Q: The target is the archaeal 30S ribosomal protein S17e: MGRIKSALIKRTSHQLLKEDNDFTDSFDYNKKLLKDTMPSKKTRNKIAGYLARLKKAETKKHEKDASPTQPKPEER

The starting antibody Fv, with its heavy chain (HC) and light chain (LC) each numbered sequentially, is: VH: QVQLVESGGGVVRPGRSLRLSCAASGFTLSTKKMNWVRQAPGKGLEWVAYISMAGRTKYYRDSVKGRFTISRDDSKNTLYLQMNSLRTEDTAVYYCAREDFEITDEMLLPFGMDVWGLGTTVTVSS VL: DIVMTQSPLSLSVTPGEPASISCRSSQSLLNDFGQNLLDWYLQKPGHSPQLLIYLASYRASGVPDRFSGSGSGTEYTLKISRVEAEDVGVYYCMQRLESPRTFGQGTKLEIK

Here is the predicted structure of the unmutated complex.
Amino acid sequence: MGRIKSALIKRTSHQLLKEDNDFTDSFDYNKKLLKDTMPSKKTRNKIAGYLARLKKAETKKHEKDASPTQPKPEER
Amino acid sequence: QVQLVESGGGVVRPGRSLRLSCAASGFTLSTKKMNWVRQAPGKGLEWVAYISMAGRTKYYRDSVKGRFTISRDDSKNTLYLQMNSLRTEDTAVYYCAREDFEITDEMLLPFGMDVWGLGTTVTVSS
Amino acid sequence: DIVMTQSPLSLSVTPGEPASISCRSSQSLLNDFGQNLLDWYLQKPGHSPQLLIYLASYRASGVPDRFSGSGSGTEYTLKISRVEAEDVGVYYCMQRLESPRTFGQGTKLEIK
């Protein structure tokens, strides 16, 4: 079993947010969505926590910027 | 064993509605991306609709947008496709398919559709 | 929409001989993480499709190692090193980089 690097946590979290936007600023919710993944429980929890931090920052940016209501283009 | 079983197909006239079901067993549906794919008689595969892990994102092919709705019921571990205003070109075998991912010690590997149902036949004819 | 073009559309192979199927996309299938979002599926006669290869080159669980995928960007190849009778069916490539997800036309593989 290989060691999980901090770069892995960050890259995987960014990839998850880019390809699927179901994650939230809730650690416990994100952890449940990842429950069937292959990484260790420790790695899953680190990814879930980092996702929550990224979503919290995203929410703060949207509130400050008062973004236009135009939706993103459909992906996939 | 991991399994998907579709039901709800049938023969209907144009303009009518059908609701397809896809019952999942051996895994929790609400943590997976799900797709509907169809195949007209003697033709190739055609993607129809997608729903994200928690159901917050849904995509449809243009020819069914506004007529079809993908949804799921987590308490029944079941995926649905509501098909309204059916047309003869909607005639096909409809498959549901699970999409999953793996996180290795190096990277995230998003899989394709790794588990498929048996299909249910929809025939739209006058 | 991303157009997926397969060739050949039909292939007749002597058992034990290799087979090669190509798939070309109208635009690159690389995502921002360097992965080619291209999969290969086999539909055996009378059966549902089954995943063979994902991300251009990764074999799905339970798929024999005589199946291999390669390619990047807009050109992809599925190879079967030694065709067996159980390999008969229609092979599809599919892209999942953008919506709508699109399949190639299919390649029917038959035994001579």
């Amino acid at each position: 079993m290989g060691r999980i690097k901090s770069a892995l946590i960050k890259r995987t979290s960014h990839q998850l947010l880019k390809e699927d936007n179901d994650f939230t600023d809730s650690f416990d919710y994100n952890k449940k969505l990842l429950k069937d993944t292959m990484p260790s429980k420790k790695t899953r929890n680190k990814i879930a926590g980092y996702l929550a931090r990224l979503k919290k920052a995203e929410t703060k940016k949207h509130e400050k910027d008062a973004s236009p209501t135009q939706p993103k283009p459909e992906e996939r | 064993q991991v399994q998907l079983v579709e039901s709800g197909g049938g023969v209907v006239r144009p303009g009518r509605s059908l609701r397809l079901s896809c019952a999942a067993s051996g895994f929790t549906l609400s943590t997976k991306k799900m797709n509907w794919v169809r195949q007209a008689p003697g033709k190739g595969l055609e993607w129809v609709a997608y729903i994200s892990m928690a159901g917050r994102t849904k995509y449809y092919r243009d020819s069914v947008k506004g007529r079809f709705t993908i949804s799921r019921d987590d308490s029944k571990n079941t995926l649905y496709l509501q098909m309204n205003s059916l047309r003869t070109e909607d005639t096909a075998v409809y498959y549901c398919a699970r999409e999953d991912f793996e996180i290795t010690d190096e990277m995230l590997l998003p899989f394709g559709m790794d588990v498929w149902g048996l299909g249910t036949t929809v025939t739209v004819s006058s | 929409d991303i157009v997926m073009t397969q060739s050949p559309l039909s292939l007749s192979v002597t058992p034990g001989e290799p087979a090669s199927i190509s798939c070309r996309s109208s635009q690159s299938l690389l995502n921002d993480f360097g992965q080619n979002l291209l999969d290969w599926y086999l539909q055996k006669p009378g059966h549902s499709p089954q995943l063979l290869i994902y991300l251009a080159s990764y074999r799905a669980s339970g798929v024999p190692d005589r199946f291999s995928g390669s390619g990047s960007g807009t050109e992809y190849t599925l190879k079967i090193s030694r065709v067996e009778a159980e390999d008969v069916g229609v092979y599809y490539c599919m892209q999942r980089l953008e919506s709508p997800r699109t399949f190639g036309q299919g390649t029917k593989l038959e035994i001579k």

A: All the structures and binding outcomes discussed here are computed predictions, not measurements.

Q: With the starting design as the reference, does LC Phe33Tyr favour binding or disfavour it?

A: Neither, the prediction suggests. In CDR-L1, phenylalanine lies against target Gln15 and Lys18, and tyrosine does the same, with no hydrogen bond from its added hydroxyl to the target. Elsewhere, LC Ser99 loses touch with target Arg76. The swap is not kept.

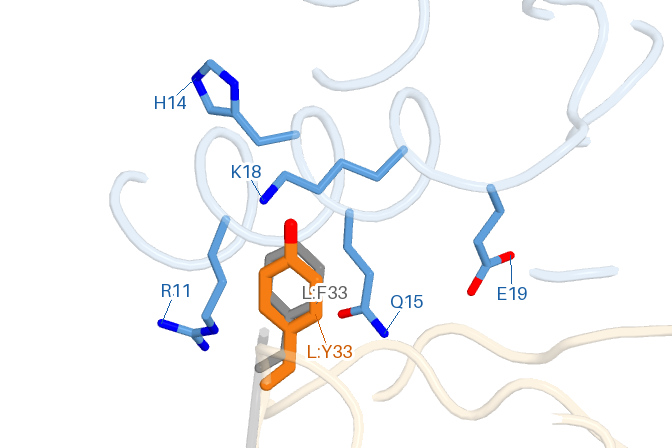
LC Phe33Tyr near target Gln15 and Lys18, with the old side chain in gray, the new one in orange and target residues in blue. Here and below, any dashes link polar atoms that lie close in one sampled model; some don't hold up in repeat predictions, and the text doesn't count them.

Q: Is the interaction likely to be reinforced by HC Glu99Ser?

A: No, it is predicted to stay as it is. Neither residue at this CDR-H3 position holds a steady contact with the target. HC Arg56 gains a hydrogen bond to the backbone of target Asn21, while LC Ser99 leaves target Arg76. The reference stays.

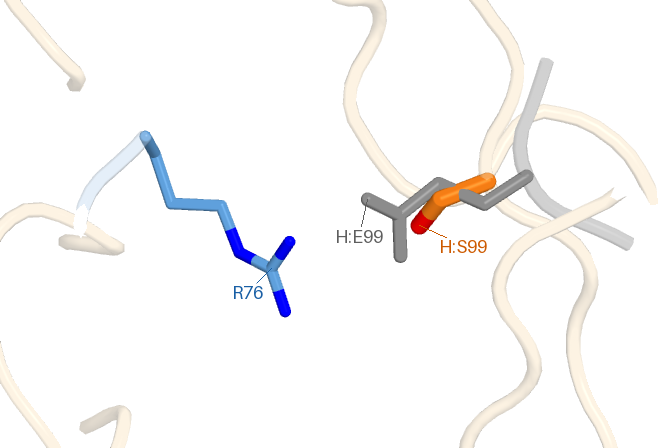
HC Glu99Ser, shown with target Arg76.

Q: True or false: the HC Arg56Glu mutant and the reference bind about equally?

A: True, as modelled, so the reference stands. Both side chains rest against target Asp22 from CDR-H2, and tolerance of the reversal suggests that charge matters little here. HC Thr31 picks up target Leu33, and LC Ser99 again parts from target Arg76.

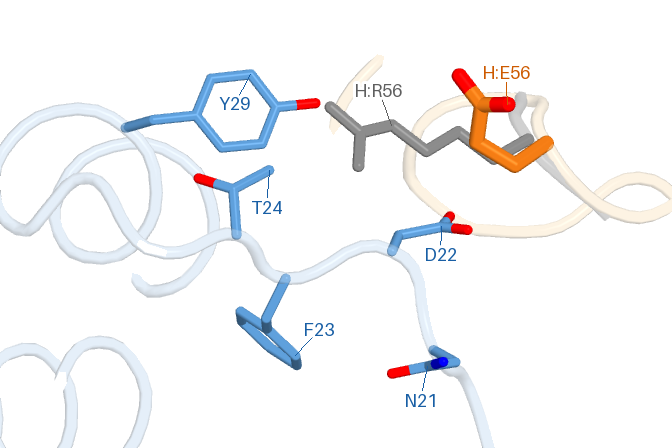
HC Arg56Glu beside target Asn21, Asp22 and Thr24.

Q: Does the LC Ser99Thr mutant bind more tightly than the reference?

A: No, it is expected to bind about as tightly, and is set aside. Serine in CDR-L3 touches Glu74 and Arg76 at the target's tail, whereas the branched threonine makes no lasting contact. The serine contacts therefore seem to be worth little.

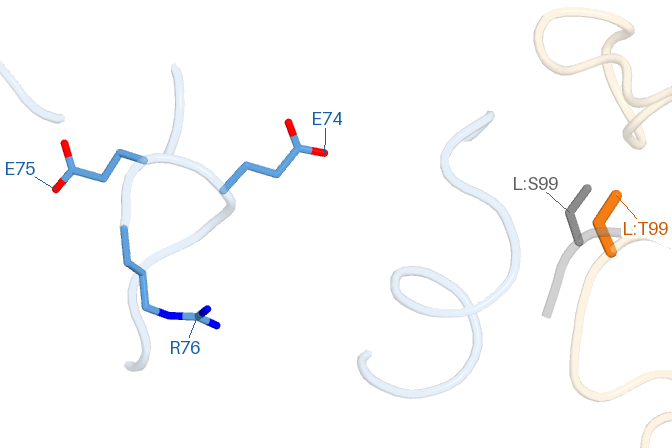
LC Ser99Thr with target Glu74, Glu75 and Arg76.

Q: What's the verdict on HC Asp105Ser/LC Glu98Tyr/LC Ser99Ile?

A: Neutral: predicted binding is about the same. HC position 105, in CDR-H3, only grazes target Leu8 before and after. In CDR-L3, position 98 has no stable partner either way, and isoleucine at 99 gives up target Glu74 and Arg76, as threonine does. None of the swaps is retained.

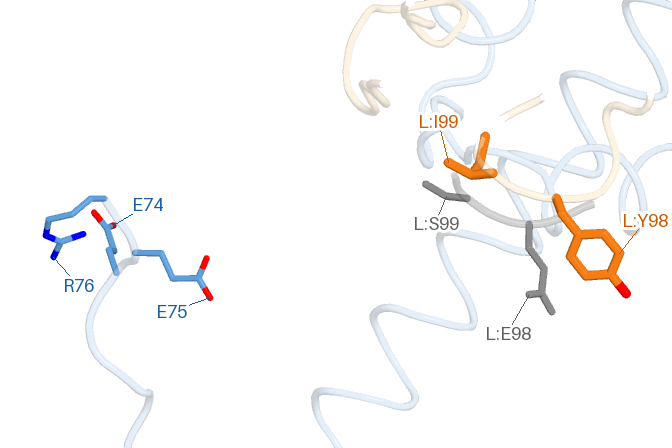
LC Glu98Tyr/LC Ser99Ile with target Glu74, Glu75 and Arg76.

Q: Is binding impaired by HC Ile103Leu?

A: Not at all; it is predicted to be enhanced. Isoleucine in CDR-H3 sits against target Thr12 and Pro39. Leucine keeps both and also reaches Leu8, on the same target helix as Thr12. It is equally hydrophobic but branches further from the backbone, which may suit this surface better. Although HC Phe101 loses target Leu34, this mutant becomes the reference.

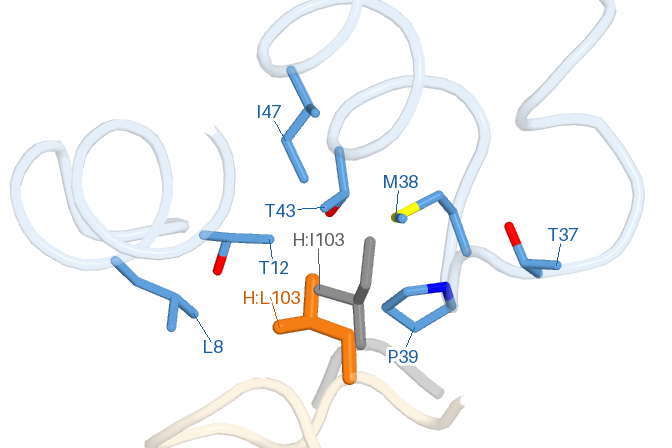
HC Ile103Leu among target Leu8, Thr12, Met38 and Pro39.

Q: Does HC Pro110Leu/LC Phe33Tyr/LC Glu98Gln favour binding or disfavour it?

A: It favours it in the prediction, and all three swaps enter the reference. HC Leu110 in CDR-H3 skims target Gln15 and Glu19, as proline does. LC Tyr33 keeps target Gln15 but trades Lys18 for Arg11, and LC Gln98 now brushes target Glu75.

Elsewhere, HC Leu103 forms a backbone-to-backbone hydrogen bond with target Thr37. HC Met53 shifts from target Leu33 to Phe23, and HC Phe101 from target Met38 to Leu34. Removing a rigid proline may let CDR-H3 settle differently, but no single swap can take the credit.

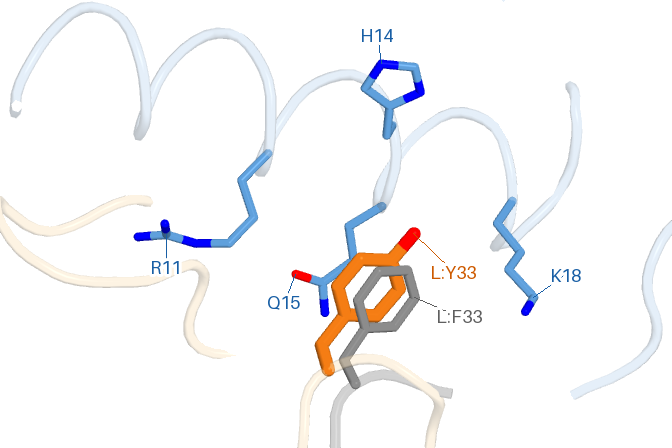
LC Phe33Tyr with target Arg11, His14, Gln15 and Lys18.

Q: Is the interaction likely to be reinforced by HC Ala54Gly?

A: No, computed binding is left much as it is, so alanine stays. Glycine preserves the hydrogen bond from this CDR-H2 backbone to target Asp22, but lacks alanine's packing against Asp22 and Leu33. Target Asp20 loses its salt bridge to HC Lys33 and its hydrogen bond and packing with HC Tyr50. New packing may compensate: HC Lys33 and HC Met53 lean on Asp20, and the methionine also reaches target Leu33.

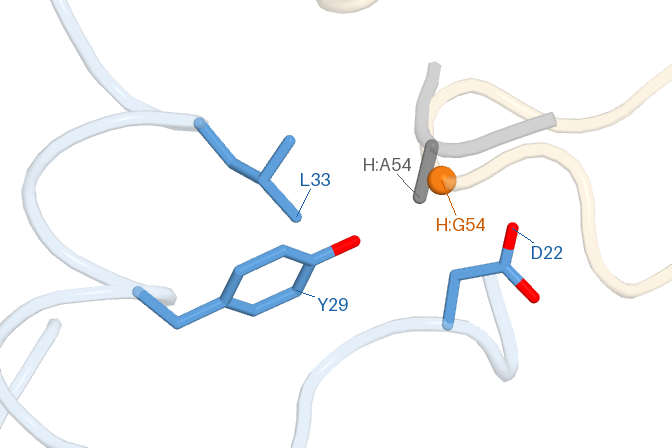
HC Ala54Gly near target Asp22, Tyr29 and Leu33.

Q: True or false: the HC Glu99Tyr/HC Leu103Tyr/HC Thr104Phe mutant and the reference bind about equally?

A: False; the mutant is predicted to bind far worse and is dropped. HC Tyr103 keeps most of leucine's contacts but exchanges target Leu8 for Thr43. HC Tyr99 scarcely reaches target Glu19, and HC Phe104 loses threonine's faint contact with Leu8. HC Glu106 takes up Leu8, while HC Ala54 loses target Leu33. Three new aromatic rings may be too bulky for CDR-H3, though their effects cannot be separated.

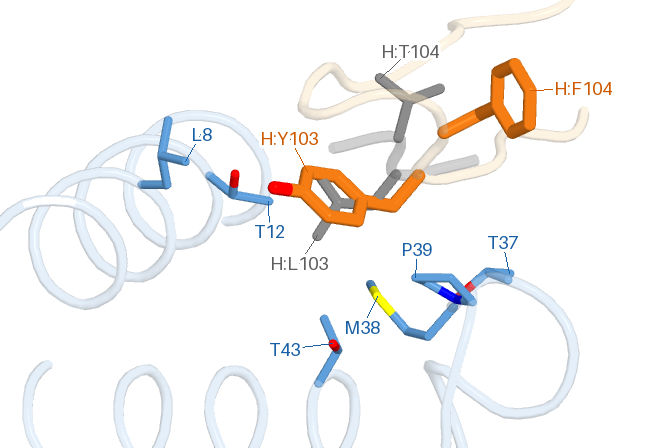
HC Leu103Tyr/HC Thr104Phe with target Leu8, Thr12, Pro39 and Thr43.

Q: Does the HC Ala54Trp mutant bind more tightly than the reference?

A: No, far less tightly in the model, so it is discarded. Tryptophan lies against target Asn21, Phe23 and Leu33 and hydrogen-bonds to the Leu33 backbone. However, the backbones of HC positions 53 and 54 both lose their hydrogen bonds to target Asp22. The polar links from HC Lys33 and HC Tyr50 to target Asp20 also break, but glycine loses those without penalty. The likelier cause is that the large ring pries CDR-H2 off Asp22.

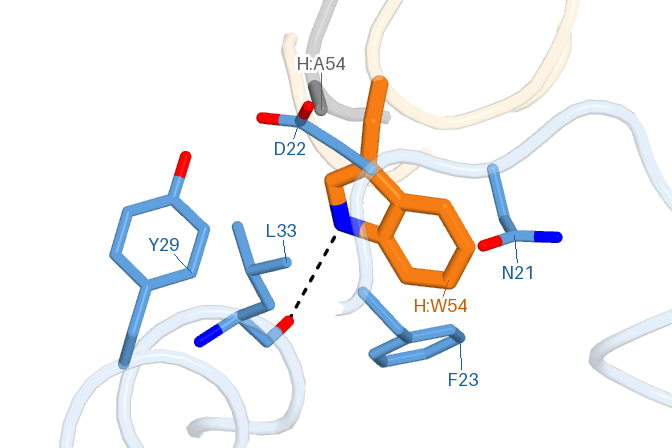
HC Ala54Trp among target Asn21, Asp22, Phe23 and Leu33.

Q: What's the verdict on HC Asp105Phe?

A: Neutral, with modelled binding about unchanged. Aspartate hardly meets target Leu8, whereas phenylalanine contacts target Gly2, Arg3, Ile4 and Pro39, and HC Met53 regains target Leu33. Chain ends are often mobile, so covering the target's N-terminus may earn little. The reference is unaltered.

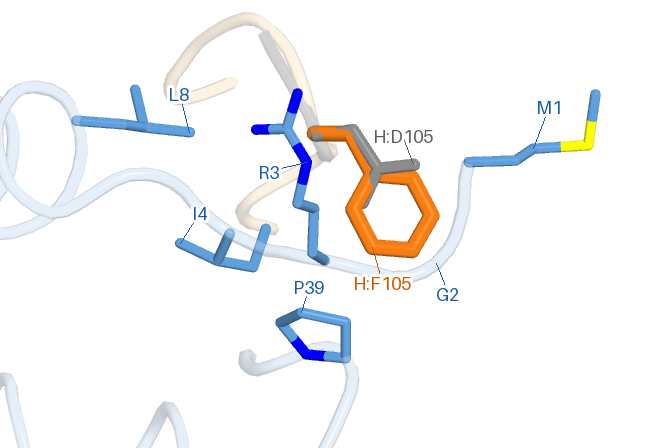
HC Asp105Phe with target Gly2, Arg3, Ile4, Leu8 and Pro39.

Q: Is binding impaired by HC Arg56Lys/HC Phe101Ser/LC Arg101Asp?

A: Yes, it is predicted to be impaired, and the swaps are left behind. HC Phe101 in CDR-H3 covers target Leu16, Leu34 and Thr37, while serine merely brushes Asp36 and Thr37. HC Lys56 stays against target Asp22 and adds a hydrogen bond to its backbone. In CDR-L3, LC Asp101 forms a salt bridge with target Arg76 where arginine has no steady partner.

HC Thr31 also gains a hydrogen bond to target Asp36, and LC Tyr33 one to the backbone of target Gln15. These polar gains plausibly fail to repay the lost hydrophobic packing, although no mutant isolates the phenylalanine swap.

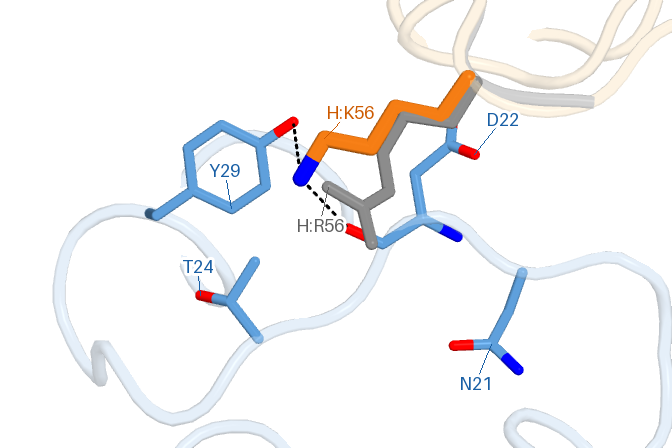
HC Arg56Lys beside target Asn21, Asp22, Thr24 and Tyr29.

Q: Does LC Arg96Ser favour binding or disfavour it?

A: It favours predicted binding, making this mutant the reference. Arginine at this CDR-L3 position has no settled target contact. Serine hydrogen-bonds to target Arg76 through both backbone and side chain, and LC Leu37 closes against Arg76 too. Removing a long, positive side chain probably makes room for the target's own arginine. The gain comes despite HC Ala54 losing target Leu33 and HC Leu108 losing target Thr12.

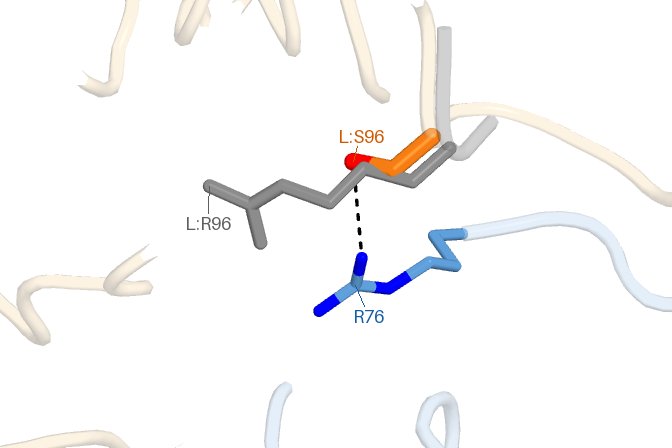
LC Arg96Ser, shown with target Arg76.

Q: Is the interaction likely to be reinforced by LC Arg101Tyr?

A: No, it is expected to remain much the same. In the current reference, LC Arg101 forms a salt bridge with target Glu74 but also sits near the positive target Arg76. Tyrosine only grazes Arg76, so losing an attraction and a repulsion together may cancel out. Arginine stays.

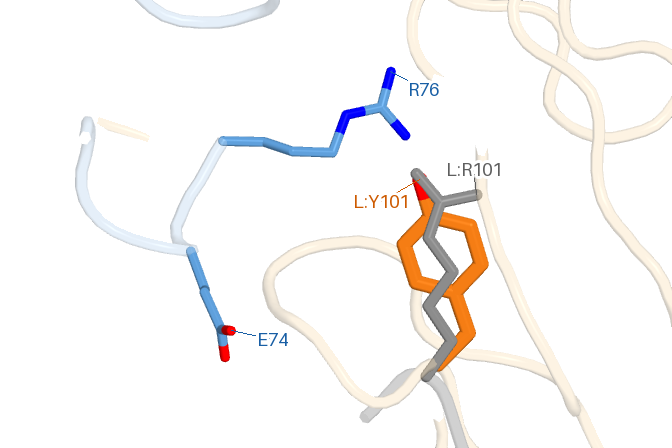
LC Arg101Tyr with target Glu74 and Arg76.

Q: True or false: the HC Leu110His mutant and the reference bind about equally?

A: False; the mutant is computed to bind worse, so leucine remains. Leucine lightly touches target Gln15, Glu19 and Arg76. Histidine makes a hydrogen bond to Glu19, but the LC Ser96 side chain loses its bond to Arg76. The new bond may not make up for unsettling the target's tail.

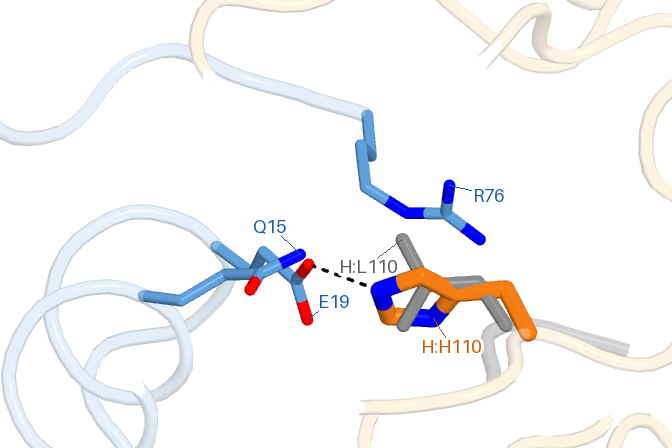
HC Leu110His among target Gln15, Glu19 and Arg76.

Q: Does the HC Leu108Pro mutant bind more tightly than the reference?

A: No, it is predicted to bind far less tightly and is not kept. This CDR-H3 leucine lies along a target helix at Gln15 and Leu16. Proline cannot be placed with confidence, so its contacts are unknown. It may both remove that packing and distort the loop by restricting the backbone.

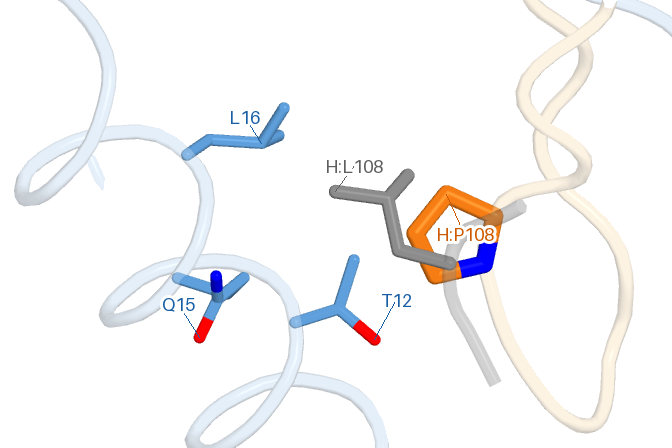
HC Leu108Pro near target Thr12, Gln15 and Leu16.

Q: What's the verdict on HC Leu103Ile?

A: Unfavourable, with much weaker predicted binding, so leucine is retained. Isoleucine keeps target Thr12, Met38 and the backbone bond to Thr37, but loses Leu8 and Pro39 while gaining Ile47. LC Tyr33 also picks up target Lys18. Since the two side chains are isomers, shape seems decisive, and the absent Leu8 contact echoes the starting design.

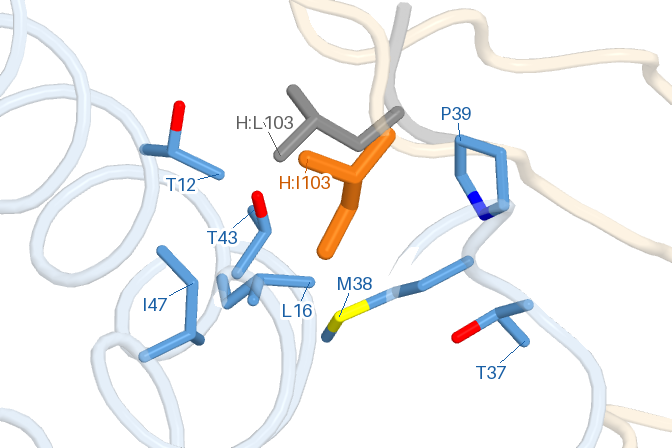
HC Leu103Ile among target Thr12, Met38, Pro39 and Ile47.

Q: Is binding impaired by HC Thr57Arg/HC Leu103Ile/LC Arg101Tyr?

A: Yes, severely, according to the prediction, and the reference holds. HC Ile103 again trades target Leu8 and Pro39 for Ile47. In CDR-H2, HC Thr57 hydrogen-bonds to the backbone of target Asp20, whereas arginine bonds to the Asn21 backbone and rests against that residue. HC Tyr50 lets go of Asp20 as well. LC Tyr101 removes both the salt bridge to target Glu74 and the like charge near Arg76. Isoleucine alone causes a large predicted loss, so it could suffice to explain this one.

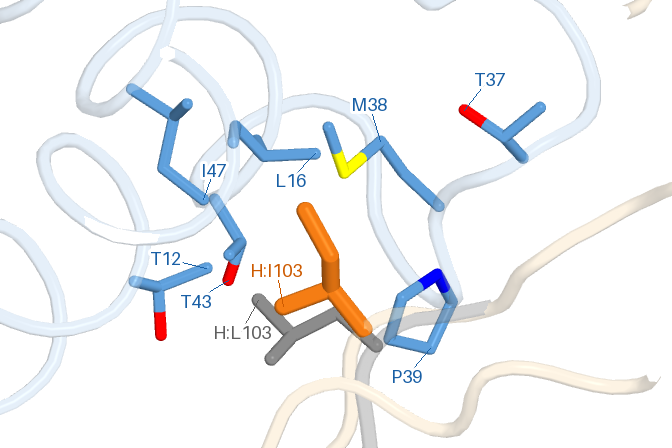
HC Leu103Ile with target Thr12, Thr37, Met38, Pro39 and Ile47.

Q: Which design comes out best overall?

A: The one carrying HC Ile103Leu/HC Pro110Leu/LC Phe33Tyr/LC Arg96Ser/LC Glu98Gln. It is predicted to bind far better than the starting design, with moderate confidence in the modelled interface.

Its sequence is: VH: QVQLVESGGGVVRPGRSLRLSCAASGFTLSTKKMNWVRQAPGKGLEWVAYISMAGRTKYYRDSVKGRFTISRDDSKNTLYLQMNSLRTEDTAVYYCAREDFELTDEMLLLFGMDVWGLGTTVTVSS VL: DIVMTQSPLSLSVTPGEPASISCRSSQSLLNDYGQNLLDWYLQKPGHSPQLLIYLASYRASGVPDRFSGSGSGTEYTLKISRVEAEDVGVYYCMQSLQSPRTFGQGTKLEIK

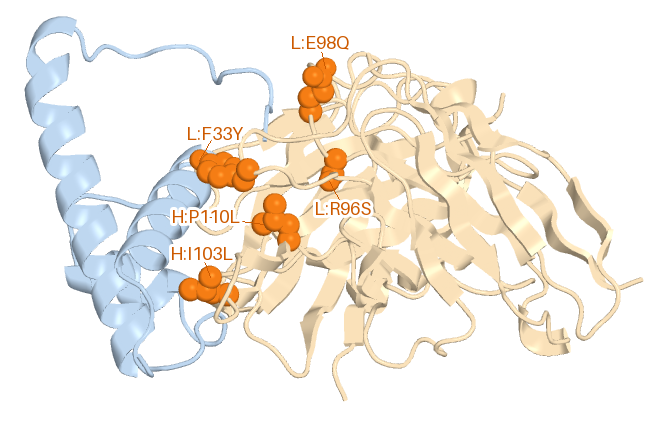
The whole final complex, with the target in pale blue, the binder in pale orange and the side chains that differ from the start as orange spheres.

Q: What does this target want from a binder?

A: The predictions favour well-fitted hydrophobic side chains in CDR-H3. The clearest case is HC Leu103, spanning target Leu8, Thr12, Met38 and Pro39. HC Leu108 against target Gln15 and Leu16 also appears important, as does, less certainly, the ring of HC Phe101 over target Leu16, Leu34 and Thr37.

Around that core, they favour a small residue at HC position 54, letting the CDR-H2 backbone bond to target Asp22, and a small polar serine at LC position 96 to receive target Arg76. Leucine is preferred to histidine at HC position 110, while HC positions 56 and 105 and LC position 99 seem tolerant.

They argue against isoleucine at HC position 103, proline at HC position 108, tryptophan at HC position 54 and crowding CDR-H3 with several new aromatic rings. Extra contacts alone are not expected to help, especially when they displace existing packing or backbone hydrogen bonds.